An aspartate lies near the end of a helix rich in leucine and alanine, with an arginine from another helix close by. This charged pair borders a hydrophobic patch on the target, a DUF2249 domain-containing protein from Rhodanobacteraceae, and the binder is an antibody Fv. The structures and their effects on binding are a prediction model's estimates, presumably sensible but never measured.

Target: MQAKPFPPRRADDAVLPELDLRWLPSPEPMLRALAAADALLPGQAVQVLTPLMPAPLLDALESRGLRATAFALPTGGARVLIRCPDGDDAASA

Starting Fv: VH: EVQLVQSGAEVKKPGASVKVSCKASGYTFTVDTMHWVRQAPGQGLEWIGGILPLLNNAKYRQKFQGRVTMTADTSTSTVYMELSSLRSEDTAVYYCARKKYTYRDNHIVSYIDVWGQGTLVTVSS VL: DVQVTQSPSSLSASVGDRVTITCRSSQSLLTSSGKSSLSWYLHKPGKAPQLLIYEASTRASGVPDRFSGSGSGTDFTLTISSLQPEDFATYYCMQNLRHKITFGQGTKVEIK

This is the structural model for those sequences.
Amino acid sequence: MQAKPFPPRRADDAVLPELDLRWLPSPEPMLRALAAADALLPGQAVQVLTPLMPAPLLDALESRGLRATAFALPTGGARVLIRCPDGDDAASA
Amino acid sequence: EVQLVQSGAEVKKPGASVKVSCKASGYTFTVDTMHWVRQAPGQGLEWIGGILPLLNNAKYRQKFQGRVTMTADTSTSTVYMELSSLRSEDTAVYYCARKKYTYRDNHIVSYIDVWGQGTLVTVSS
Amino acid sequence: DVQVTQSPSSLSASVGDRVTITCRSSQSLLTSSGKSSLSWYLHKPGKAPQLLIYEASTRASGVPDRFSGSGSGTDFTLTISSLQPEDFATYYCMQNLRHKITFGQGTKVEIK
């Protein structure tokens, strides 16, 4: 898997970055998703595809103050939209 | 065995920049976050920032915003921290540290578990 | 941002003493799993910091039983039940519930 730049500093663009984790064995998809979420800047978002509906990931994201919405995929698994709320956090790469 | 090996000590003048490297081995470099923490003489541990090598995305403590840049080179499993506009108060031992993500007891746990040996950066006239 | 504050800043103790160090967080570190995102580290001059406790009360692999952590939410305690010569060091609590990491200011444990 090749690393790609994280999403733009503003989250109003039409296309969000997507990280397909469905090829990974449990529990790796949730761990990578949480690490990616920890790297989000205020106002950024990322989509992750997981092989299963990831309740432990959703719980961890909520505990960290991140907004997450999971959509069941027709083929099994989930698409999880993870968004870091706006704020005064000015960190950037 | 997981190891983080840092570059050697640096002596710098005020206003210069320093770039410290941290080479990781013994784990899949891209899946955990790497953090930089420093300790100035007589002071405690101070978090500088962290990077996810998978995405080359970094966050910095606001105090360092504008002076610090963290990057990752996945081909060499190495993270770099560059601190610019150095001042005497930047004299410190700089550590890289891995924040591990793991799943246990039906929840995700994260914590710093492995540290590099430290790099002394001395800023003096 | 979450702040964590340790007490005391330093203490003097003898081998065999029970030592108690406290850490207080400005915000709850409790997660939906019922665990608190608080770790304890030991740091000696010239060496890298060493993980002792994570999730407030879980000992890291290889850490002796004399080290224990307790507390939840905002108030946490590290206890060394019987201080050994190798335990004279500075101890730090650390929170990582949010995406930023915060260390306490440290507690120096010195030989009396």
């Amino acid at each position: 898997m090749q690393a790609k730049p994280f999403p733009p500093r503003r989250a109003d663009d039409a296309v969000l970055p997507e990280l397909d984790l469905r090829w990974l064995p449990s529990p790796e998809p949730m761990l990578r998703a949480l690490a990616a979420a920890d790297a989000l800047l205020p106002g950024q978002a990322v989509q992750v595809l997981t092989p299963l509906m990831p309740a432990p990931l959703l719980d961890a994201l909520e505990s960290r103050g991140l907004r997450a919405t999971a959509f069941a995929l027709p083929t099994g698994g989930a698409r999880v939209l993870i968004r870091c709320p706006d704020g005064d956090d000015a960190a950037s790469a | 065995e997981v190891q983080l090996v840092q570059s050697g000590a640096e002596v710098k003048k005020p206003g210069a920049s320093v770039k410290v490297s941290c080479k990781a081995s013994g784990y899949t470099f891209t899946v955990d976050t790497m953090h930089w923490v420093r300790q100035a003489p007589g002071q405690g541990l101070e978090w500088i920032g962290g990077i996810l090598p998978l995405l080359n995305n970094a966050k910095y403590r606001q105090k360092f915003q504008g002076r610090v840049t963290m990057t990752a080179d996945t081909s060499t499993s190495t993270v770099y921290m560059e601190l610019s506009s150095l001042r005497s108060e930047d004299t410190a031992v700089y550590y890289c540290a891995r924040k591990k993500y793991t799943y246990r007891d039906n929840h995700i746990v994260s914590y710093i578990d492995v540290w590099g040996q430290g790099t002394l950066v001395t800023v003096s006239s | 941002d979450v702040q964590v504050t340790q007490s005391p800043s330093s203490l003097s103790a003898s081998v065999g003493d029970r030592v108690t160090i406290t850490c207080r967080s400005s915000q709850s570190l409790l997660t939906s799993s019922g665990k608190s995102s608080l770790s304890w580290y030991l740091h000696k001059p010239g060496k890298a910091p060493q993980l002792l406790i994570y999730e407030a009360s879980t000992r890291a692999s290889g850490v002796p039983d004399r080290f224990s952590g307790s507390g939840s939410g905002t108030d946490f305690t590290l206890t060394i039940s019987s201080l050994q010569p190798e335990d004279f060091a500075t101890y730090y609590c650390m929170q990582n519930l949010r995406h930023k990491i915060t260390f306490g200011q440290g507690t120096k444990v010195e030989i009396k």

Numbering runs sequentially along each chain, and residues without a heavy-chain or light-chain label belong to the target. The charged pair is Asp38 and Arg64, and CDR-H3 stretches from there across Leu34, Leu31 and Met30. Each variant is compared with the parent, the best design so far.

The first variant is heavy-chain N56D+Y103R. The asparagine has no steady contact, while the tyrosine rests against Pro27, Met30 and Pro56. This is expected to be a far weaker binder, and it has no reliable pose. A charged arginine is probably a poor substitute for a ring among prolines and methionine, though the aspartate may contribute.

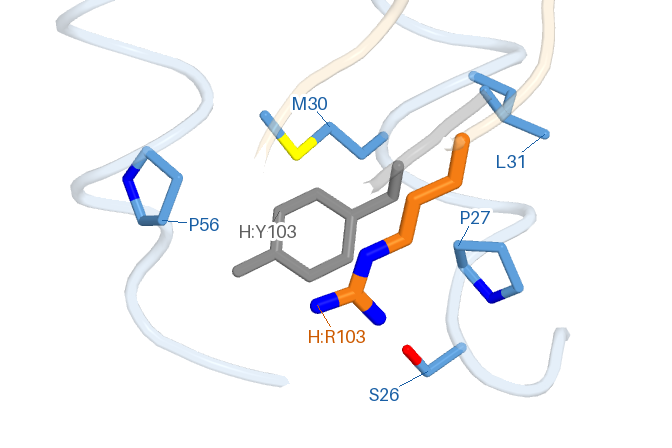
Heavy-chain Y103R, with the old side chain gray, the new one orange, and the target's Pro27, Met30, Leu31 and Pro56 blue. Only one of the repeated predictions is pictured each time, with dashes for its possible hydrogen bonds; a bond that most other predictions lack is treated as absent in the text.

In heavy-chain P53M+S110Q, the proline has no lasting contact and the serine hydrogen-bonds to Arg64. The pair is far inferior by the score, and its placement is uncertain. Glutamine may be too long for the serine's space, or CDR-H2 may need the proline to hold its shape.

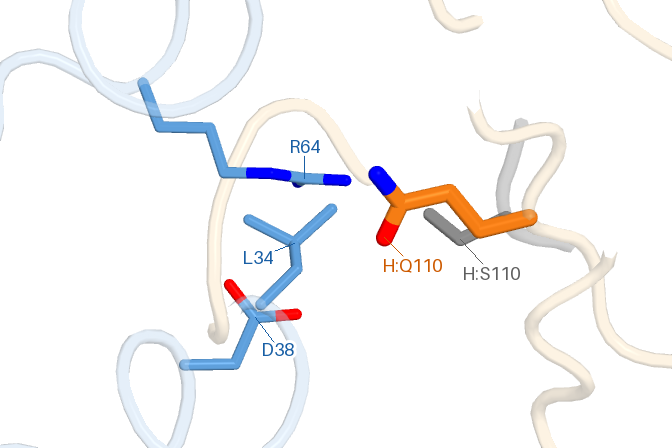
Heavy-chain S110Q, laid onto the parent's pose beside Leu34, Asp38 and Arg64.

Heavy-chain T28Q+Y101R replaces a threonine that grazes Arg32 and a tyrosine that lies along Leu31, Leu34, Ala35 and Asp38, hydrogen-bonding to the aspartate. The mutations are expected to reduce affinity sharply. No dependable complex emerges, but the tyrosine is the likelier loss, since arginine could pair with Asp38 yet would cover the nonpolar helix face poorly.

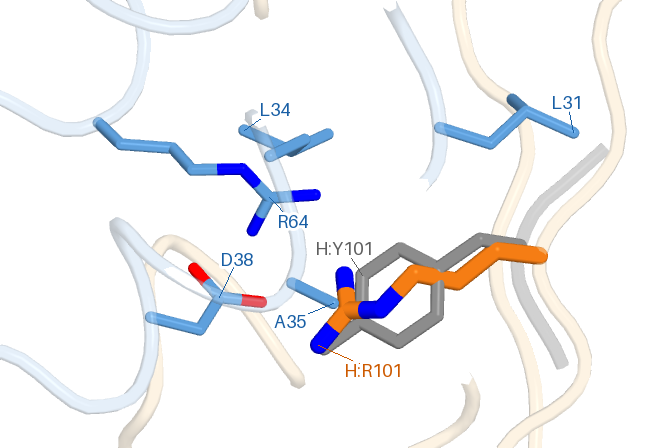
Heavy-chain Y101R on the parent's pose, with Leu31, Leu34, Ala35 and Asp38.

Light-chain H99F changes a CDR-L3 histidine that leans on Asp38. The variant is expected to be a stronger binder and becomes the parent. Phenylalanine covers Ala39 as well as Asp38, and the pose shifts, letting light-chain Arg98 hydrogen-bond to the Arg64 backbone. Heavy-chain Lys99 loses its salt bridge to Asp38, heavy-chain Ser110 its bond to Arg64, and light-chain Thr31 its contact with Ser63. Better nonpolar packing plausibly helps outweigh those losses.

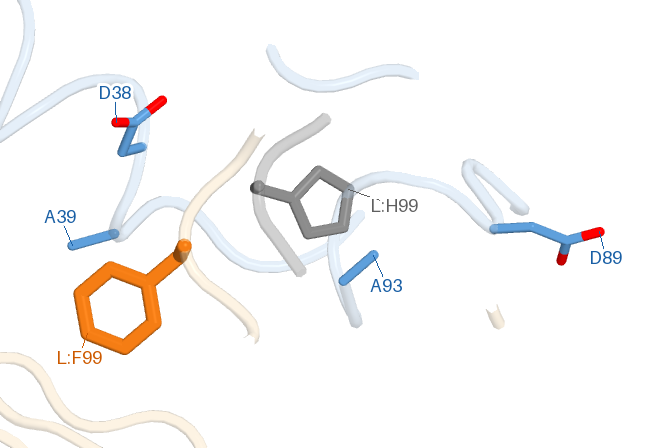
Light-chain H99F beside Asp38, Ala39, Asp89 and Ala93.

Heavy-chain T102P+Y103A alters a threonine that brushes Leu31 and the tyrosine on Pro27, Met30 and Pro56. By the score it is far inferior, and it cannot be placed with confidence. Alanine probably leaves that patch uncovered, and proline may also distort CDR-H3.

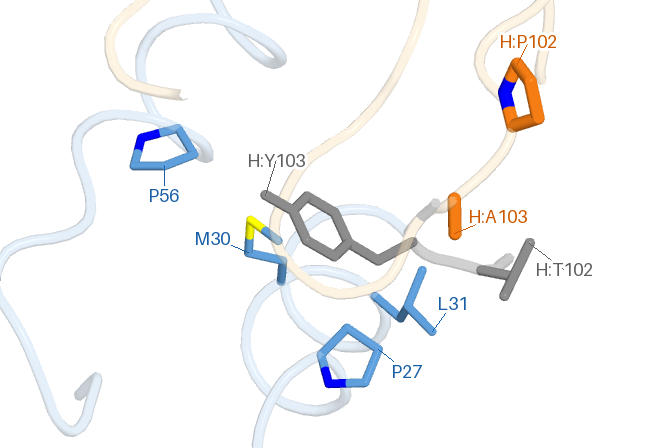
Heavy-chain T102P+Y103A with Pro27, Met30, Leu31 and Pro56.

Next comes heavy-chain K59I + light-chain L97E. The lysine hydrogen-bonds to the backbone of Asp38 and Leu40 and lies against Ala39, Leu40 and Leu41, while the leucine only skims Arg64. A weaker binder is expected. Isoleucine still meets Ala39 and Leu41 but cannot donate those bonds, which may be the cost. The glutamate's new backbone bond to Arg64 and a contact between light-chain Asp1 and Ala93 apparently do not compensate.

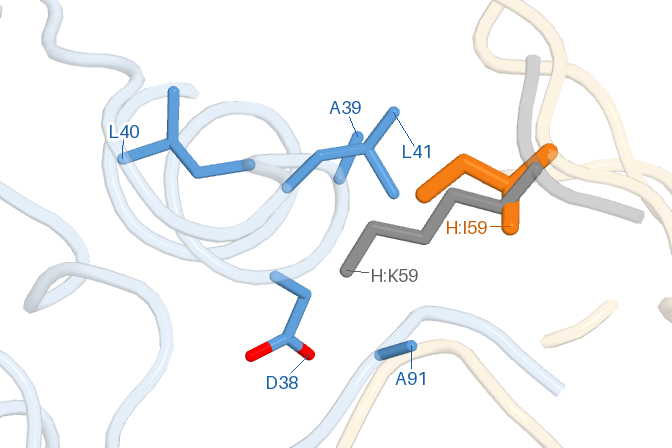
Heavy-chain K59I against Asp38, Ala39, Leu40 and Leu41.

In heavy-chain I108W + light-chain S32V, the isoleucine sits among Met30, Leu31 and Leu34, and the serine lightly touches Asp59, Ala60 and Ser63. The pair is expected to reduce affinity greatly. With no trustworthy pose to inspect, the simplest guess is that tryptophan overfills the space between the helices.

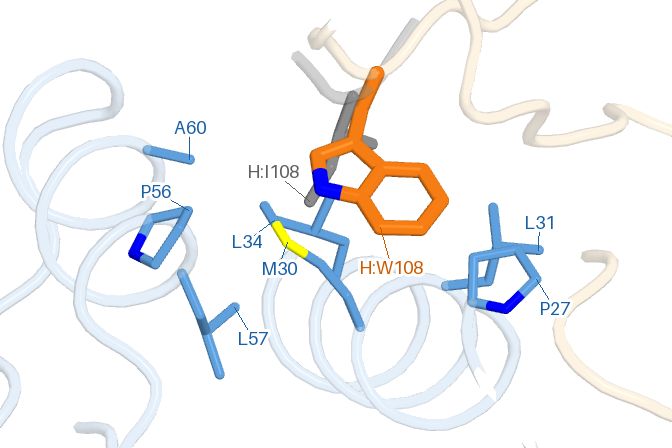
Heavy-chain I108W among Met30, Leu31, Leu34, Leu57 and Ala60.

Heavy-chain T102S + light-chain F99V trims the threonine at the edge of Leu31 and the phenylalanine over Asp38 and Ala39. The result is inferior by the score. Serine still grazes Leu31, but valine reaches only Asp38. Heavy-chain Lys99 and Ser110 recover their polar partners, while heavy-chain Lys59 loses its bond to the Asp38 backbone and light-chain Arg98 a salt bridge to Asp88. The missing ring is a plausible cause, though it is not isolated.

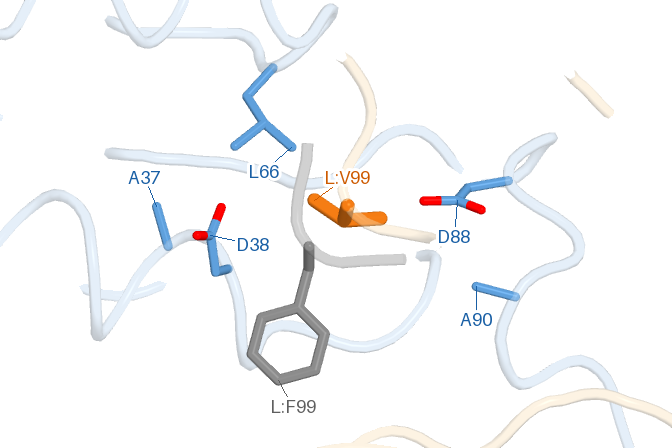
Light-chain F99V near Ala37, Asp38 and Asp88, with the parent laid onto the new pose.

Heavy-chain V31K+L52R replaces a valine against Arg32 and a leucine spanning Ala35, Ala36 and Ala39. This variant is expected to be a much weaker binder, and its docking is unresolved. Arg32 may repel the lysine, and the alanines offer nothing to satisfy an arginine's charge.

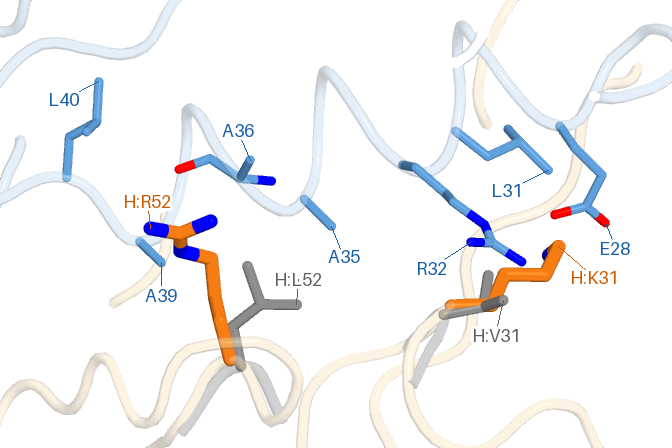
Heavy-chain V31K+L52R on the parent's pose, with Arg32, Ala35, Ala36 and Ala39.

Light-chain K100P removes a lysine that hydrogen-bonds to the Ser92 backbone and touches Ala93, at the target's C-terminus. Expected affinity is about unchanged, so the parent stays. Proline makes no steady contact, and the pose moves. Heavy-chain Thr33 meets Ala35, and heavy-chain Lys99 regains Asp38 while nearing the like-charged Arg64. Heavy-chain Leu52 slips off Ala39, heavy-chain Lys59 loses its Asp38 bond, and light-chain Arg98 leaves Asp88. These exchanges seem to cancel.

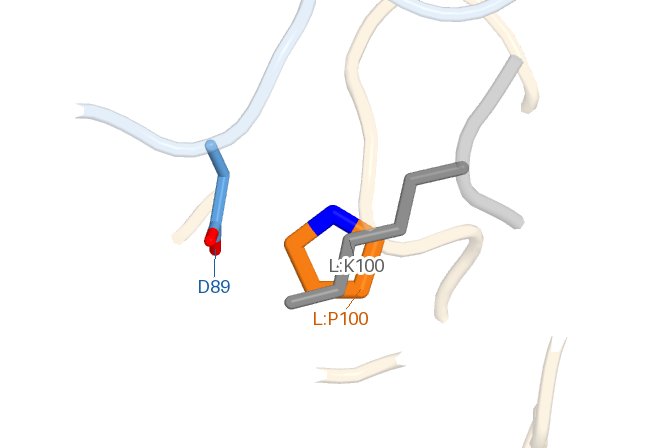
Light-chain K100P near Asp89, with the parent laid onto the new pose.

Heavy-chain Y101F+Y103F takes the hydroxyl from each tyrosine. The first lies on Leu34 and Ala35 and hydrogen-bonds to Asp38, and the second covers Pro27, Met30 and Pro56. The variant is far inferior by the score and has no convincing pose. Both rings remain, so the bond to Asp38 is the leading suspect, although the two mutations cannot be separated.

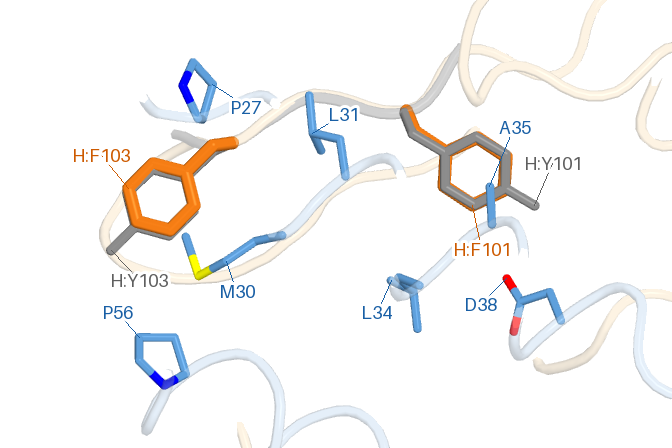
Heavy-chain Y101F+Y103F with Pro27, Met30, Leu34, Asp38 and Pro56.

Heavy-chain Y103E changes only the tyrosine on Pro27, Met30 and Pro56. It is expected to reduce affinity. Glutamate holds on to Pro27 alone, suggesting that this patch prefers a broad, uncharged ring.

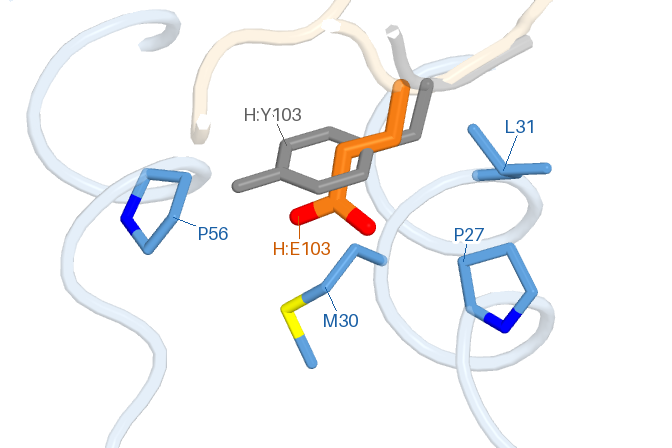
Heavy-chain Y103E beside Pro27, Met30, Leu31 and Pro56.

Heavy-chain L52D+I108M exchanges the leucine over Ala35, Ala36 and Ala39 and the isoleucine on Met30, Leu31 and Leu34. A far weaker binder is expected. In a shifted pose, aspartate retains only Ala36, whereas methionine adds Pro56, Leu57 and Ala60 to the isoleucine's contacts. A carboxylate against alanines probably costs more than that reach returns, though methionine's flexibility could also hurt.

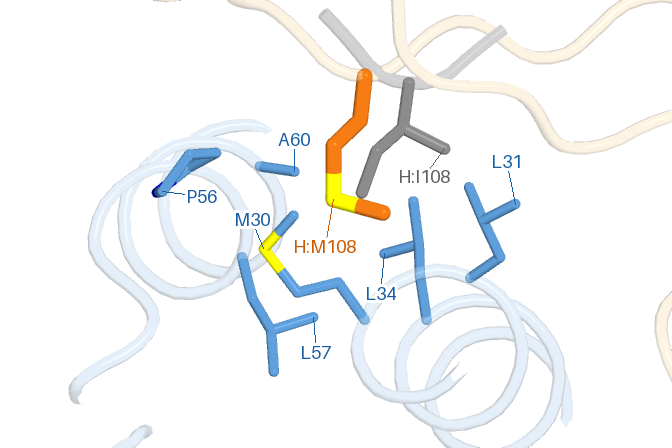
Heavy-chain I108M among Met30, Leu31, Leu34, Pro56, Leu57 and Ala60.

In heavy-chain K99R + light-chain K100P, the first lysine has no stable partner in the parent, and the second holds Ser92 and Ala93. The combination is expected to enhance affinity, and both mutations pass into the new parent. Arginine forms a salt bridge with Asp38 despite the nearby Arg64, while proline has no lasting contact. As the pose shifts, heavy-chain Ile108 reaches Pro56, heavy-chain Ser110 regains Arg64 and light-chain Thr31 returns to Ser63, at the price of some contact with Ala39, Leu40 and Asp88. Since the proline alone is neutral, arginine likely makes the difference. Lysine also bridges to Asp38 in that neutral variant, so the advantage may lie in the guanidinium's reach and geometry.

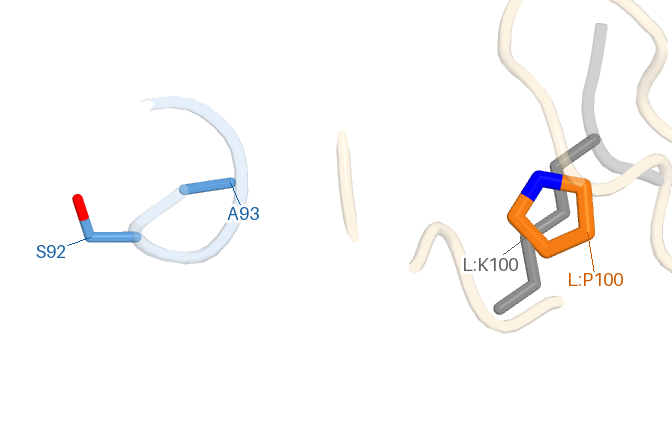
Light-chain K100P beside Ser92 and Ala93.

Heavy-chain R99I+I108V changes the arginine paired with Asp38 and the isoleucine now touching Met30, Leu31, Leu34, Pro56 and Leu57. It is far inferior by the score, with no credible placement. Isoleucine cannot form the salt bridge and valine may underfill the hollow, so either could be responsible.

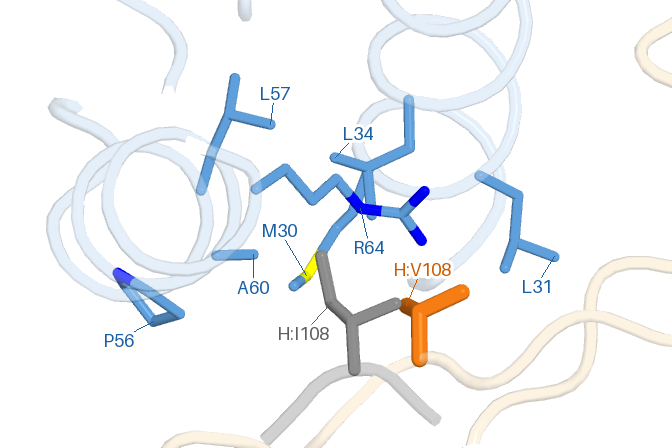
Heavy-chain I108V with Met30, Leu31, Leu34, Pro56 and Leu57.

With heavy-chain T33S+S110N, the residues replaced are a threonine just reaching Ala35 and the serine bonded to Arg64. The mutations are expected to reduce affinity severely, and the pose is left in doubt. Both amides tried in place of this serine fare badly, hinting at tight space, but each comes with another mutation.

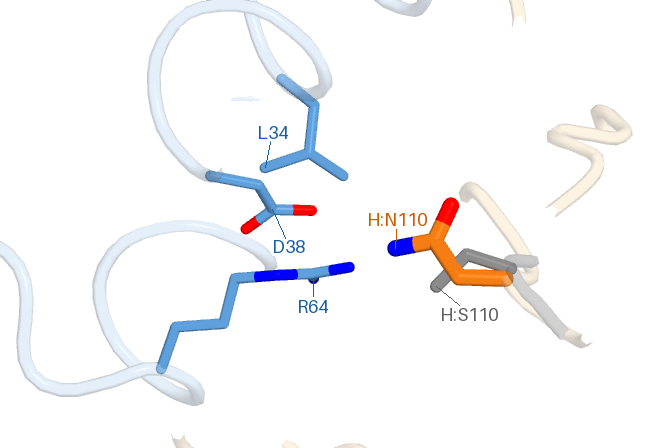
Heavy-chain S110N on the parent's pose, beside Leu34, Asp38 and Arg64.

Heavy-chain N57Y + light-chain L97I replaces an asparagine that skims Ala39 and a leucine resting on Ser63. This is expected to be a much weaker binder. Tyrosine gains packing against Pro17, Ala39 and Leu40, while isoleucine only brushes Ser63 and Arg64. The contacts do not explain so large a drop.

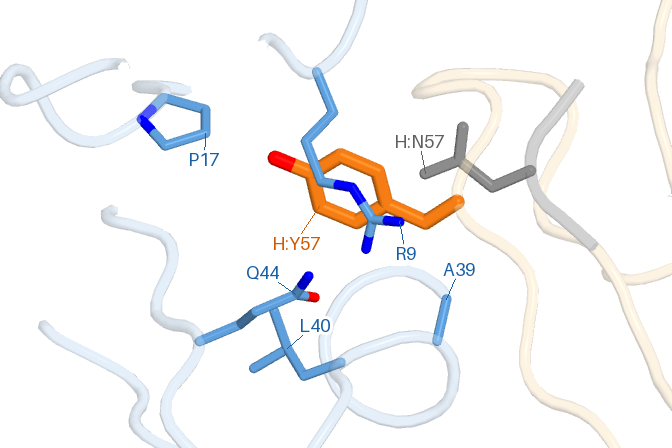
Heavy-chain N57Y near Pro17, Ala39 and Leu40.

Heavy-chain V31Q + light-chain S32L changes the valine on Arg32 and a serine whose backbone hydrogen-bonds to Ser63. The variant is superior by the score and is carried forward. Glutamine only grazes Glu28, Leu31 and Ala35, while leucine keeps the backbone bond and settles against Asp59 and Glu62. Packing along the carbon stems of those acids could explain the gain, but neither mutation is tested alone.

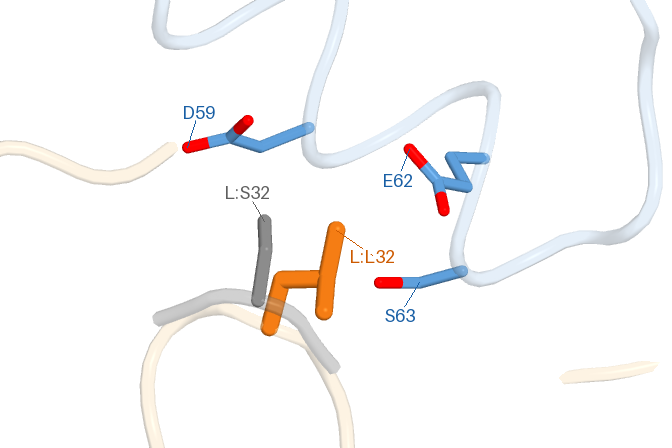
Light-chain S32L against Asp59, Glu62 and Ser63.

That variant is the best overall. It carries heavy-chain V31Q+K99R and light-chain S32L+H99F+K100P, has a confidently predicted interface, and is expected to be a far stronger binder than the start.

Final Fv: VH: EVQLVQSGAEVKKPGASVKVSCKASGYTFTQDTMHWVRQAPGQGLEWIGGILPLLNNAKYRQKFQGRVTMTADTSTSTVYMELSSLRSEDTAVYYCARRKYTYRDNHIVSYIDVWGQGTLVTVSS VL: DVQVTQSPSSLSASVGDRVTITCRSSQSLLTLSGKSSLSWYLHKPGKAPQLLIYEASTRASGVPDRFSGSGSGTDFTLTISSLQPEDFATYYCMQNLRFPITFGQGTKVEIK

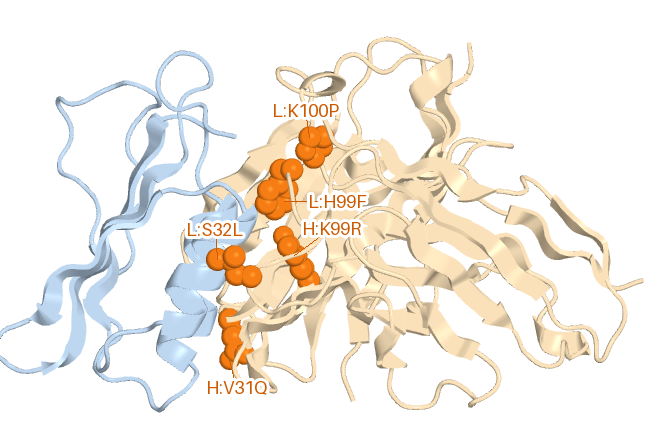
The whole final complex, with the target pale blue, the binder pale orange, and side chains that differ from the start as orange spheres.

The predictions favor a binder that covers this target's nonpolar surface with closely fitting, uncharged side chains: heavy-chain Tyr103 over Pro27, Met30 and Pro56, heavy-chain Ile108 between the helices, and heavy-chain Leu52 on the alanines. Around Asp38 they favor a salt bridge from heavy-chain Arg99, a hydroxyl from heavy-chain Tyr101, bonds to the target's backbone from heavy-chain Lys59, and a nonpolar ring from light-chain Phe99. Arg64 appears to suit a small polar partner such as heavy-chain Ser110, and the rim at Asp59 and Glu62 accepts light-chain Leu32, while contacts with the C-terminal tail look dispensable. Although most of the evidence comes from paired mutations, the predictions argue against putting charge on the nonpolar patches, resizing the side chains between the helices, or stripping away the polar groups around Asp38.